Target, cytoplasmic dynein light chain 1 from Dikarya: MSDENKSTPIVKASDITDKLKEDILTISKDALDKYQLERDIAGTVKKQLDVKYGNTWHVIVGKNFGSYVTHEKGHFVYFYIGPLAFLVFKTA

Starting binder, a nanobody: QVQLQESGGGLVQAGESLRLSCAASGGTSNIVEMGWFRQAPGKEREFVASIDVDTGSTYAMDFVKGRFTISRDNSKNTLYLQMNSLKPEDTAVYYCAALVVLMSGTEVEIYDYWGQGTQVTVSS

Predicted starting complex, target first:
Amino acid sequence: MSDENKSTPIVKASDITDKLKEDILTISKDALDKYQLERDIAGTVKKQLDVKYGNTWHVIVGKNFGSYVTHEKGHFVYFYIGPLAFLVFKTA
Amino acid sequence: QVQLQESGGGLVQAGESLRLSCAASGGTSNIVEMGWFRQAPGKEREFVASIDVDTGSTYAMDFVKGRFTISRDNSKNTLYLQMNSLKPEDTAVYYCAALVVLMSGTEVEIYDYWGQGTQVTVSS
């Protein structure tokens, strides 16, 4: 397993509490240890957040993508782990 | 609006070095990350290296780690890629990219700007 999966997350943008942010970052790092496909990484992160914090979370994982989203206040973080971007947010 | 202009590409022999430059102009204050991508003929564009604008933290893919160094000169709004120990497999068009994030209330736009690319050719 490559040490790149243990890279420190770098937050690019957020509207989120520190507690929720750290939980999302931890869940995302753990997902990188378990899965190689971006789809599977996004899926496990989304499902864990839905269970723990309620519906409805959306997770996009990729190396380069544009987006335009609206999120529930306090429930948005966009960050990188290594070369991989994570867009994580909740809607009602 | 961000405009990116690459320079410094060319033809070199294996083992030689090149330094690519990318000048950024326009509304650069919302750039959160800059990076380099490359595209060889018949292949998909691939990520090479990036630098976080706020922290200066860098990341480079394993296939160039130890050989390529990304850096940025804030005073000139210029991104660099120092490419050492070049190999024929490094032959590609190299693109500069800038990542922009705009937040307004609960709406977020994430998009990037790209340069025109600069050709790097490494012969045996």

The site centred on the target's S67–H71 stretch, which paired backbone to backbone with the binder's CDR3. Nearby target residues F76, Y78 and Y80 offered aromatic surfaces, K12 formed salt bridges with CDR1 and CDR2, and the G82–P83 loop met CDR2 and the framework. Numbering is sequential along each chain rather than by an antibody scheme, and mutations are always in the binder. Nothing was assayed: all structures and effects on binding were computed.

The first variant was E107→G + I110→T. E107 had hydrogen-bonded to target Y68, while I110 paired with the target's S67 backbone and lay against Y78. According to the prediction, the pair made the binder far worse at holding the target. No reliable complex emerged. Glycine's flexibility and threonine's smaller nonpolar surface may have loosened the paired strand.

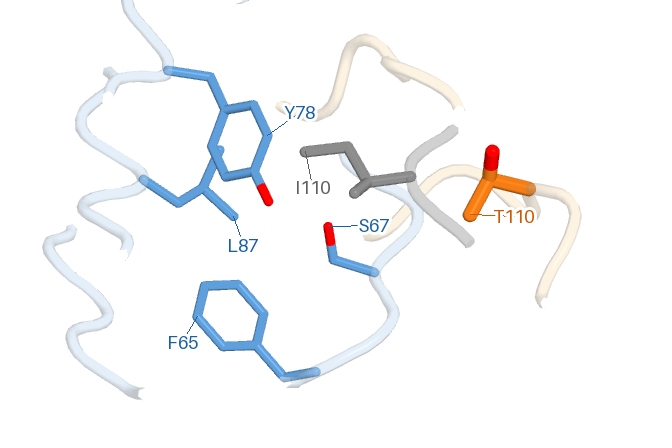
I110→T, overlaid on the earlier pose near target S67 and Y78, with the old side chain gray, the new one orange and target residues blue. Each close-up shows one of several predicted models, with close polar atoms joined by dashes; only those that persist from model to model count as bonds in the text.

Next came D52→N + Y59→L + L99→I + I110→N. The original residues had contacted target K12, G82–P83, Y78–Y80 and S67, respectively. Once these mutations were introduced, the modelled interaction weakened greatly. The binder could not be placed with confidence. Losing a charge beside target K12 and a hydrophobic group beside Y78 were both plausible causes.

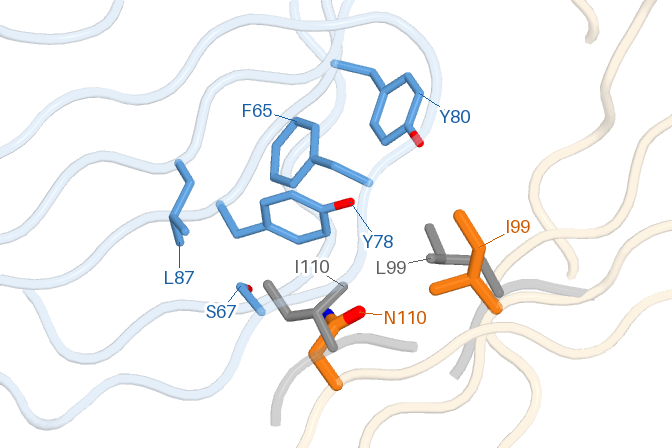
I110→N and L99→I, overlaid on the earlier pose near target S67, Y78 and Y80.

Y59→N + T106→N + I110→T altered the binder's contacts with target G82–P83, H71–K73 and S67, respectively. The predicted affinity trailed that of the current lead by a wide margin. N106 and T110 kept their backbone pairing and added hydrogen bonds, but N59 only grazed target G82, and binder M61 left P83. The added polar contacts apparently could not repay the lost packing.

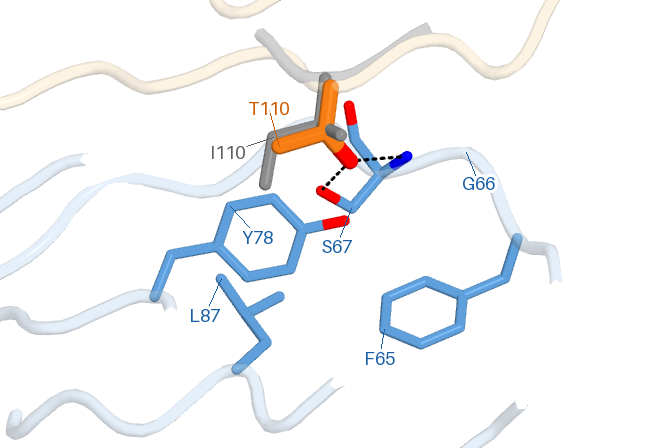
I110→T beside target S67, Y78 and L87.

In T106→V + E109→Y, the threonine had paired with target H71 and touched K73, and the glutamate had rested on target Y68. The prediction made this binder much poorer at holding the target. It had no dependable pose, so contacts could not explain why.

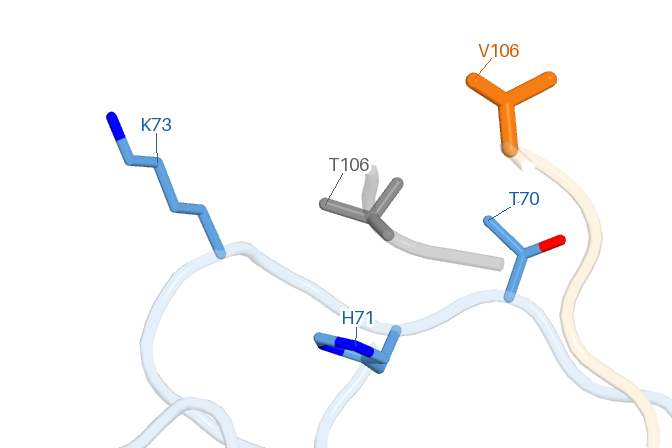
T106→V, overlaid on the earlier pose near target T70, H71 and K73.

S57→F + T106→Q + V108→M enlarged residues that had brushed target I10, paired with H71, and paired with V69 beside F76, respectively. With these in place, the computed interaction weakened sharply. Yet the backbone bonds survived, F57 settled on target I10, and M108 reached target L87. The contacts did not explain the loss, though the extra bulk may have strained the fit.

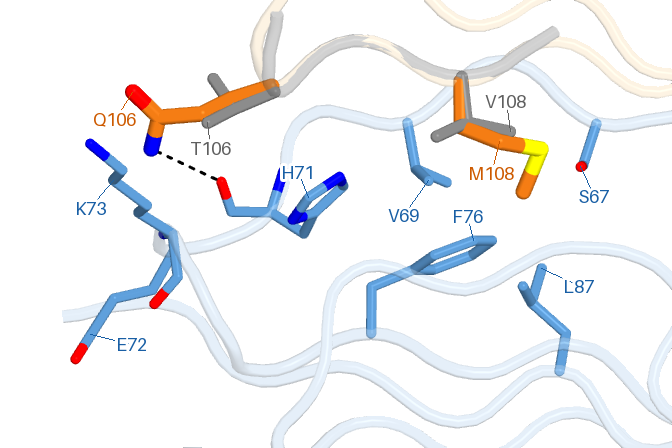
V108→M and T106→Q among target V69, H71, F76 and L87.

E33→D + D112→E shortened one acid and lengthened another. E33 had formed a salt bridge with target K12 and touched Y80; D112 had scarcely reached target N64. The predicted affinity exceeded that of the current lead, and both mutations were carried forward. D33 lost the Y80 contact but kept the bridge, while E112 hydrogen-bonded to target N64 and the F65 backbone. Its longer reach may have helped, although neither mutation was tried alone.

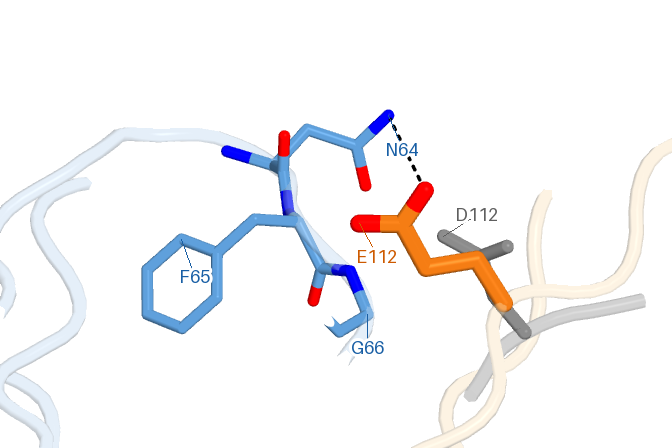
D112→E beside target N64, F65 and G66.

D33→K + E107→N replaced the acids that bridged to target K12 and hydrogen-bonded to Y68. By the prediction, the binder became far less able to hold the target. No credible pose remained. A lysine facing target K12 would turn attraction into repulsion, a likely contributor.

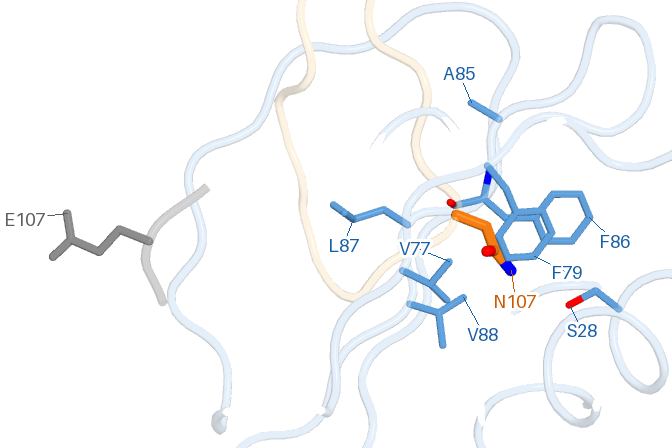
E107→N, overlaid on the earlier pose, with target V77, F79 and L87 among the residues drawn.

D33→E + M103→H + V108→I + E109→M changed residues that met target K12, F76, both V69 and F76, and Y68, respectively. Once they were introduced, the modelled interaction weakened severely. The binder's placement became uncertain. Since E33 had been accommodated in the starting design, suspicion fell mainly on the CDR3 mutations.

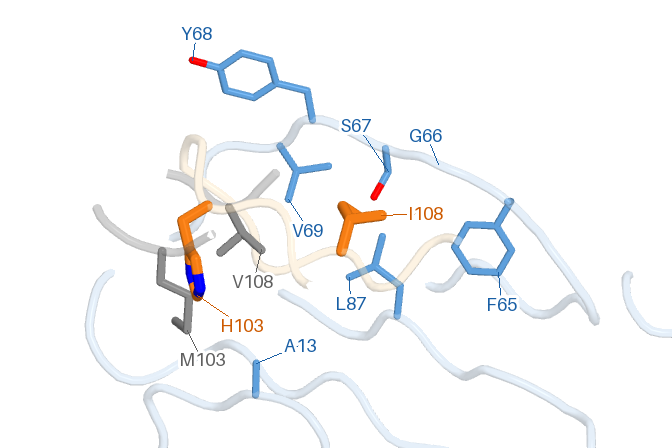
V108→I and M103→H, overlaid on the earlier pose near target A13, V69 and L87.

In M103→R + T106→R + E109→Q + E112→F, the outgoing residues had touched target F76, H71–K73, Y68 and N64–F65, respectively. The predicted affinity roughly equalled that of the current lead, which was retained. R103 hydrogen-bonded to the target's S14 backbone, and R106 spread across target T70–K73. However, F112 lacked the glutamate's hydrogen bonds, and binder D33 and D52 lost some packing, so gains and losses may have cancelled.

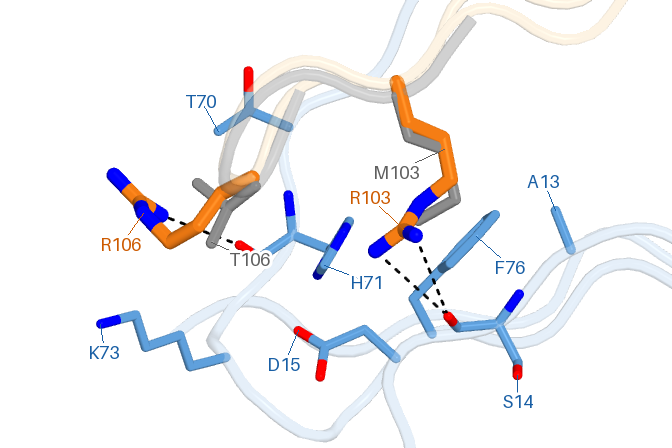
T106→R and M103→R beside target S14, H71, K73 and F76.

S50→N + L99→D + T106→H + E109→Q followed. S50 had made no lasting contact, L99 had lain against target Y78 and Y80, and T106 and E109 had met target H71 and Y68. According to the prediction, these mutations made the binder better at holding the target, and the variant became the current lead. N50 hydrogen-bonded to the target's G82 backbone and D99 to both Y78 and Y80, while H106 and Q109 preserved the earlier contacts. Tyrosine offers a hydroxyl as well as a ring, which may explain why an acid could replace leucine.

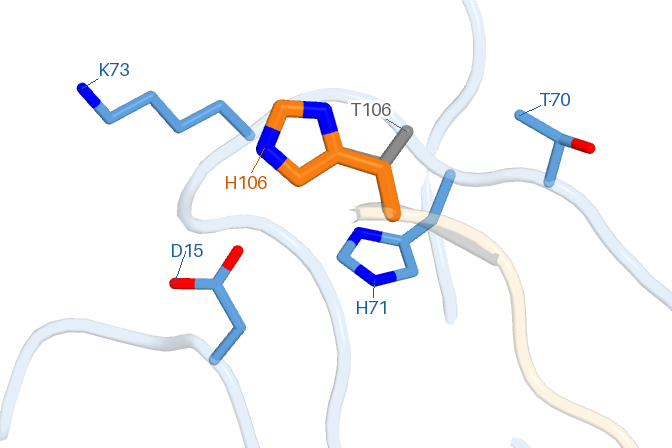
T106→H beside target T70, H71 and K73.

The next variant was D52→N + Y59→I + H106→F + V108→D. D52 had bridged to target K12, and Y59 by now spanned target D3, E4, G82 and P83. H106 and V108 had paired with target H71 and V69. With these mutations, the computed interaction weakened drastically. No trustworthy complex was found. Removing a salt bridge and placing a charge against target F76 were both plausible penalties.

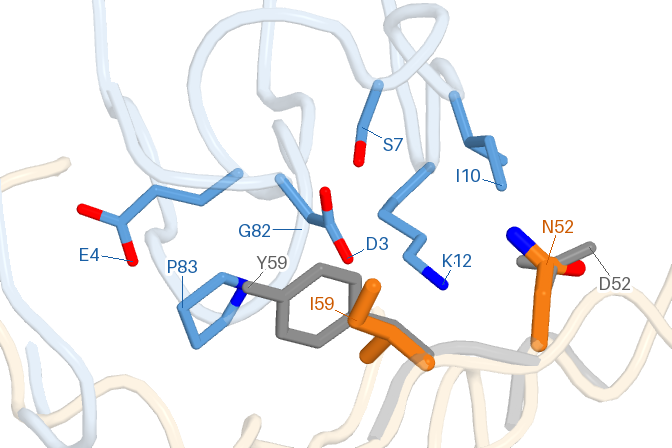
Y59→I and D52→N, overlaid on the earlier pose near target E4, K12 and P83.

N30→S + M103→R combined a position with no persistent contact and one that rested on target F76. The predicted affinity fell far below that of the current lead. The pose was unresolved, leaving no contacts to explain the drop. R103 had been accommodated earlier, so its effect might depend on its neighbours, or N30 might support CDR1's shape.

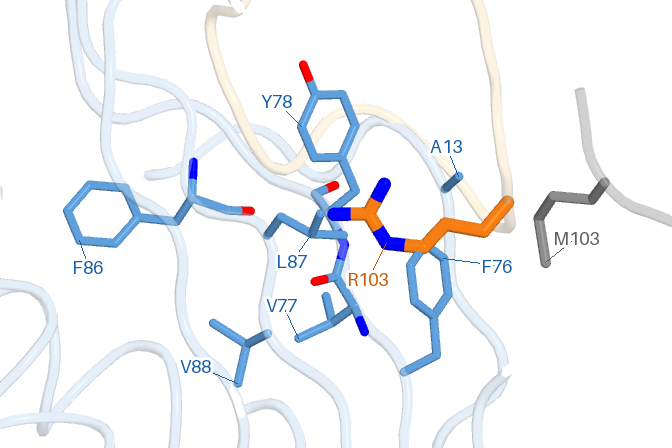
M103→R, overlaid on the earlier pose near target A13, F76 and Y78.

Y59→H + D99→W + H106→N replaced residues contacting target D3–E4 and G82–P83, Y78 and Y80, and H71–K73, respectively. The prediction left the binder worse at holding the target. N106 kept its contacts, but H59 lost target D3 and E4, and W99 abandoned the tyrosines for target N64. The lost hydrogen bonds at 59 and 99 probably mattered.

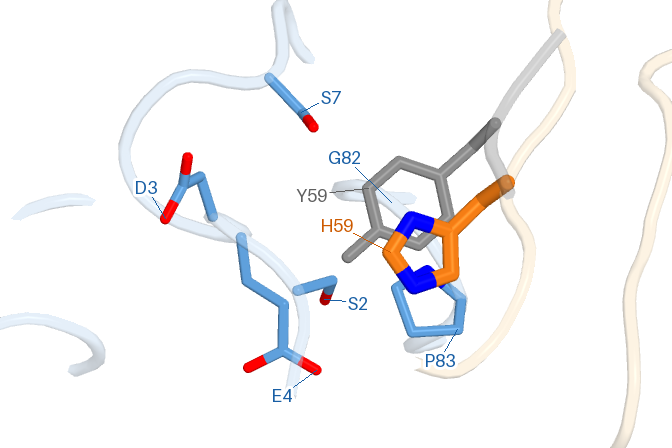
Y59→H near target D3, E4, G82 and P83.

In V32→I + S57→A + D99→L + Q109→L, the old residues had met target K12, I10, Y78–Y80 and Y68, respectively. Once these were introduced, the modelled interaction weakened greatly. No convincing pose was obtained. Leucine could not hydrogen-bond to the target's tyrosines, but the starting design had accommodated L99, so other mutations probably contributed.

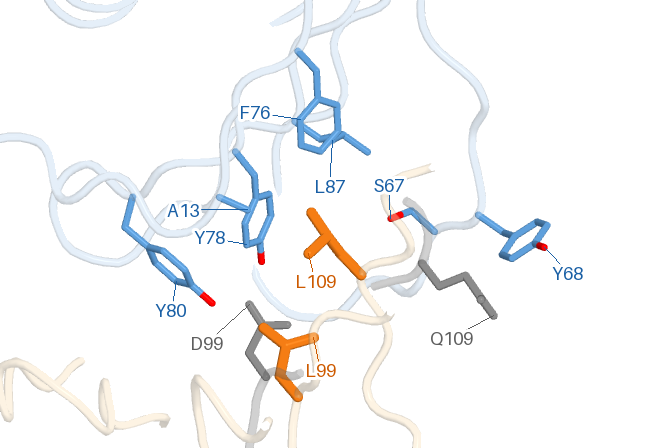
Q109→L and D99→L near target Y68, Y78 and Y80.

M103→R + Y111→T + E112→F came next. M103 had leaned on target F76 and E112 on target N64 and F65, while Y111 had no regular partner. The predicted affinity surpassed that of the current lead, and all three mutations were kept. R103 retained F76 and hydrogen-bonded to the target's S14 backbone, F112 touched N64, and binder K65 gained a salt bridge to target D3. T111 made no stable contact. Given arginine's mixed history at 103, the benefit seemed to belong to the combination.

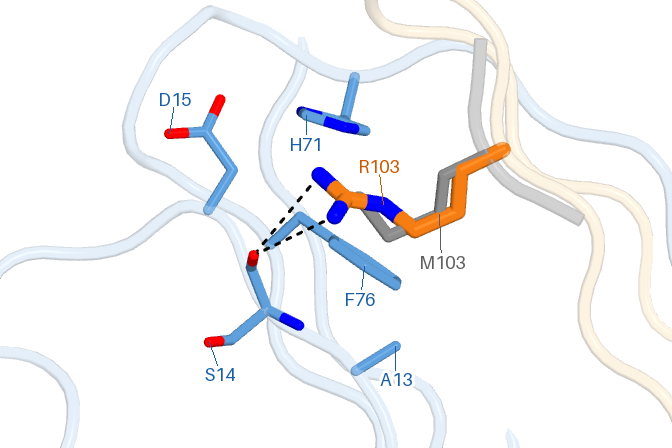
M103→R beside target S14, D15 and F76.

S57→L + V101→K + I110→H altered a glancing contact with target I10, a contact with Y78, and the residue paired with S67 beside Y78 and L87. According to the prediction, the binder became far worse at holding the target. It could not be positioned reliably. More polar side chains probably suited the surface around target Y78 and L87 poorly.

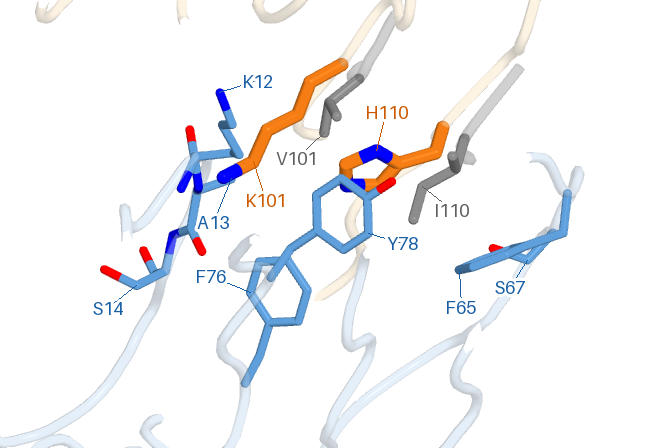
I110→H and V101→K, overlaid on the earlier pose near target K12, S67 and Y78.

The best design therefore carried E33→D + S50→N + L99→D + M103→R + T106→H + E109→Q + Y111→T + D112→F. It was predicted to bind far better than the starting nanobody, with a confidently modelled interface.

Final sequence: QVQLQESGGGLVQAGESLRLSCAASGGTSNIVDMGWFRQAPGKEREFVANIDVDTGSTYAMDFVKGRFTISRDNSKNTLYLQMNSLKPEDTAVYYCAADVVLRSGHEVQITFYWGQGTQVTVSS

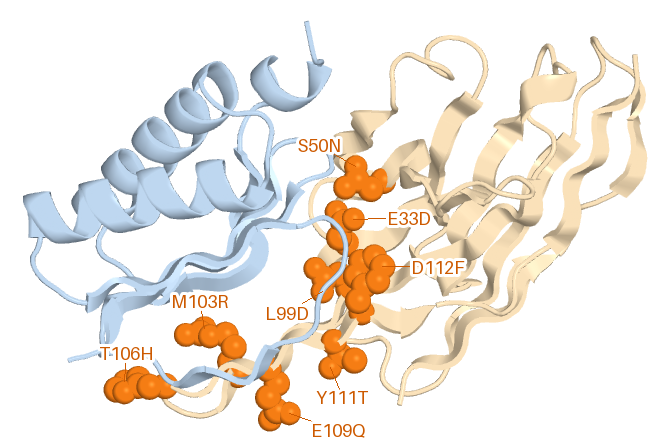
The final complex, with the target pale blue, the binder pale orange and side chains that differ from the start as orange spheres.

The predictions favored a CDR3 whose positions 106, 108 and 110 paired with the backbone of target H71, V69 and S67. Beside that strand, they favored modest hydrophobic side chains, V101, V108 and I110, against target Y78, F76 and L87, with binder E107 bonded to target Y68. Elsewhere they favored acids at binder 33 and 52 for target K12, and tyrosine at 59 across target E4 and P83. The improved designs also supplied hydrogen-bonding partners: D99 for target Y78 and Y80, N50 for G82 and, depending on context, R103 for S14.

The changes to avoid were removing the acids facing target K12, shrinking binder Y59, enlarging V108, and putting polar groups at binder 101, 108 or 110. Because mutations always came in groups, these preferences remained inferences, and extra contacts alone did not ensure better predicted binding.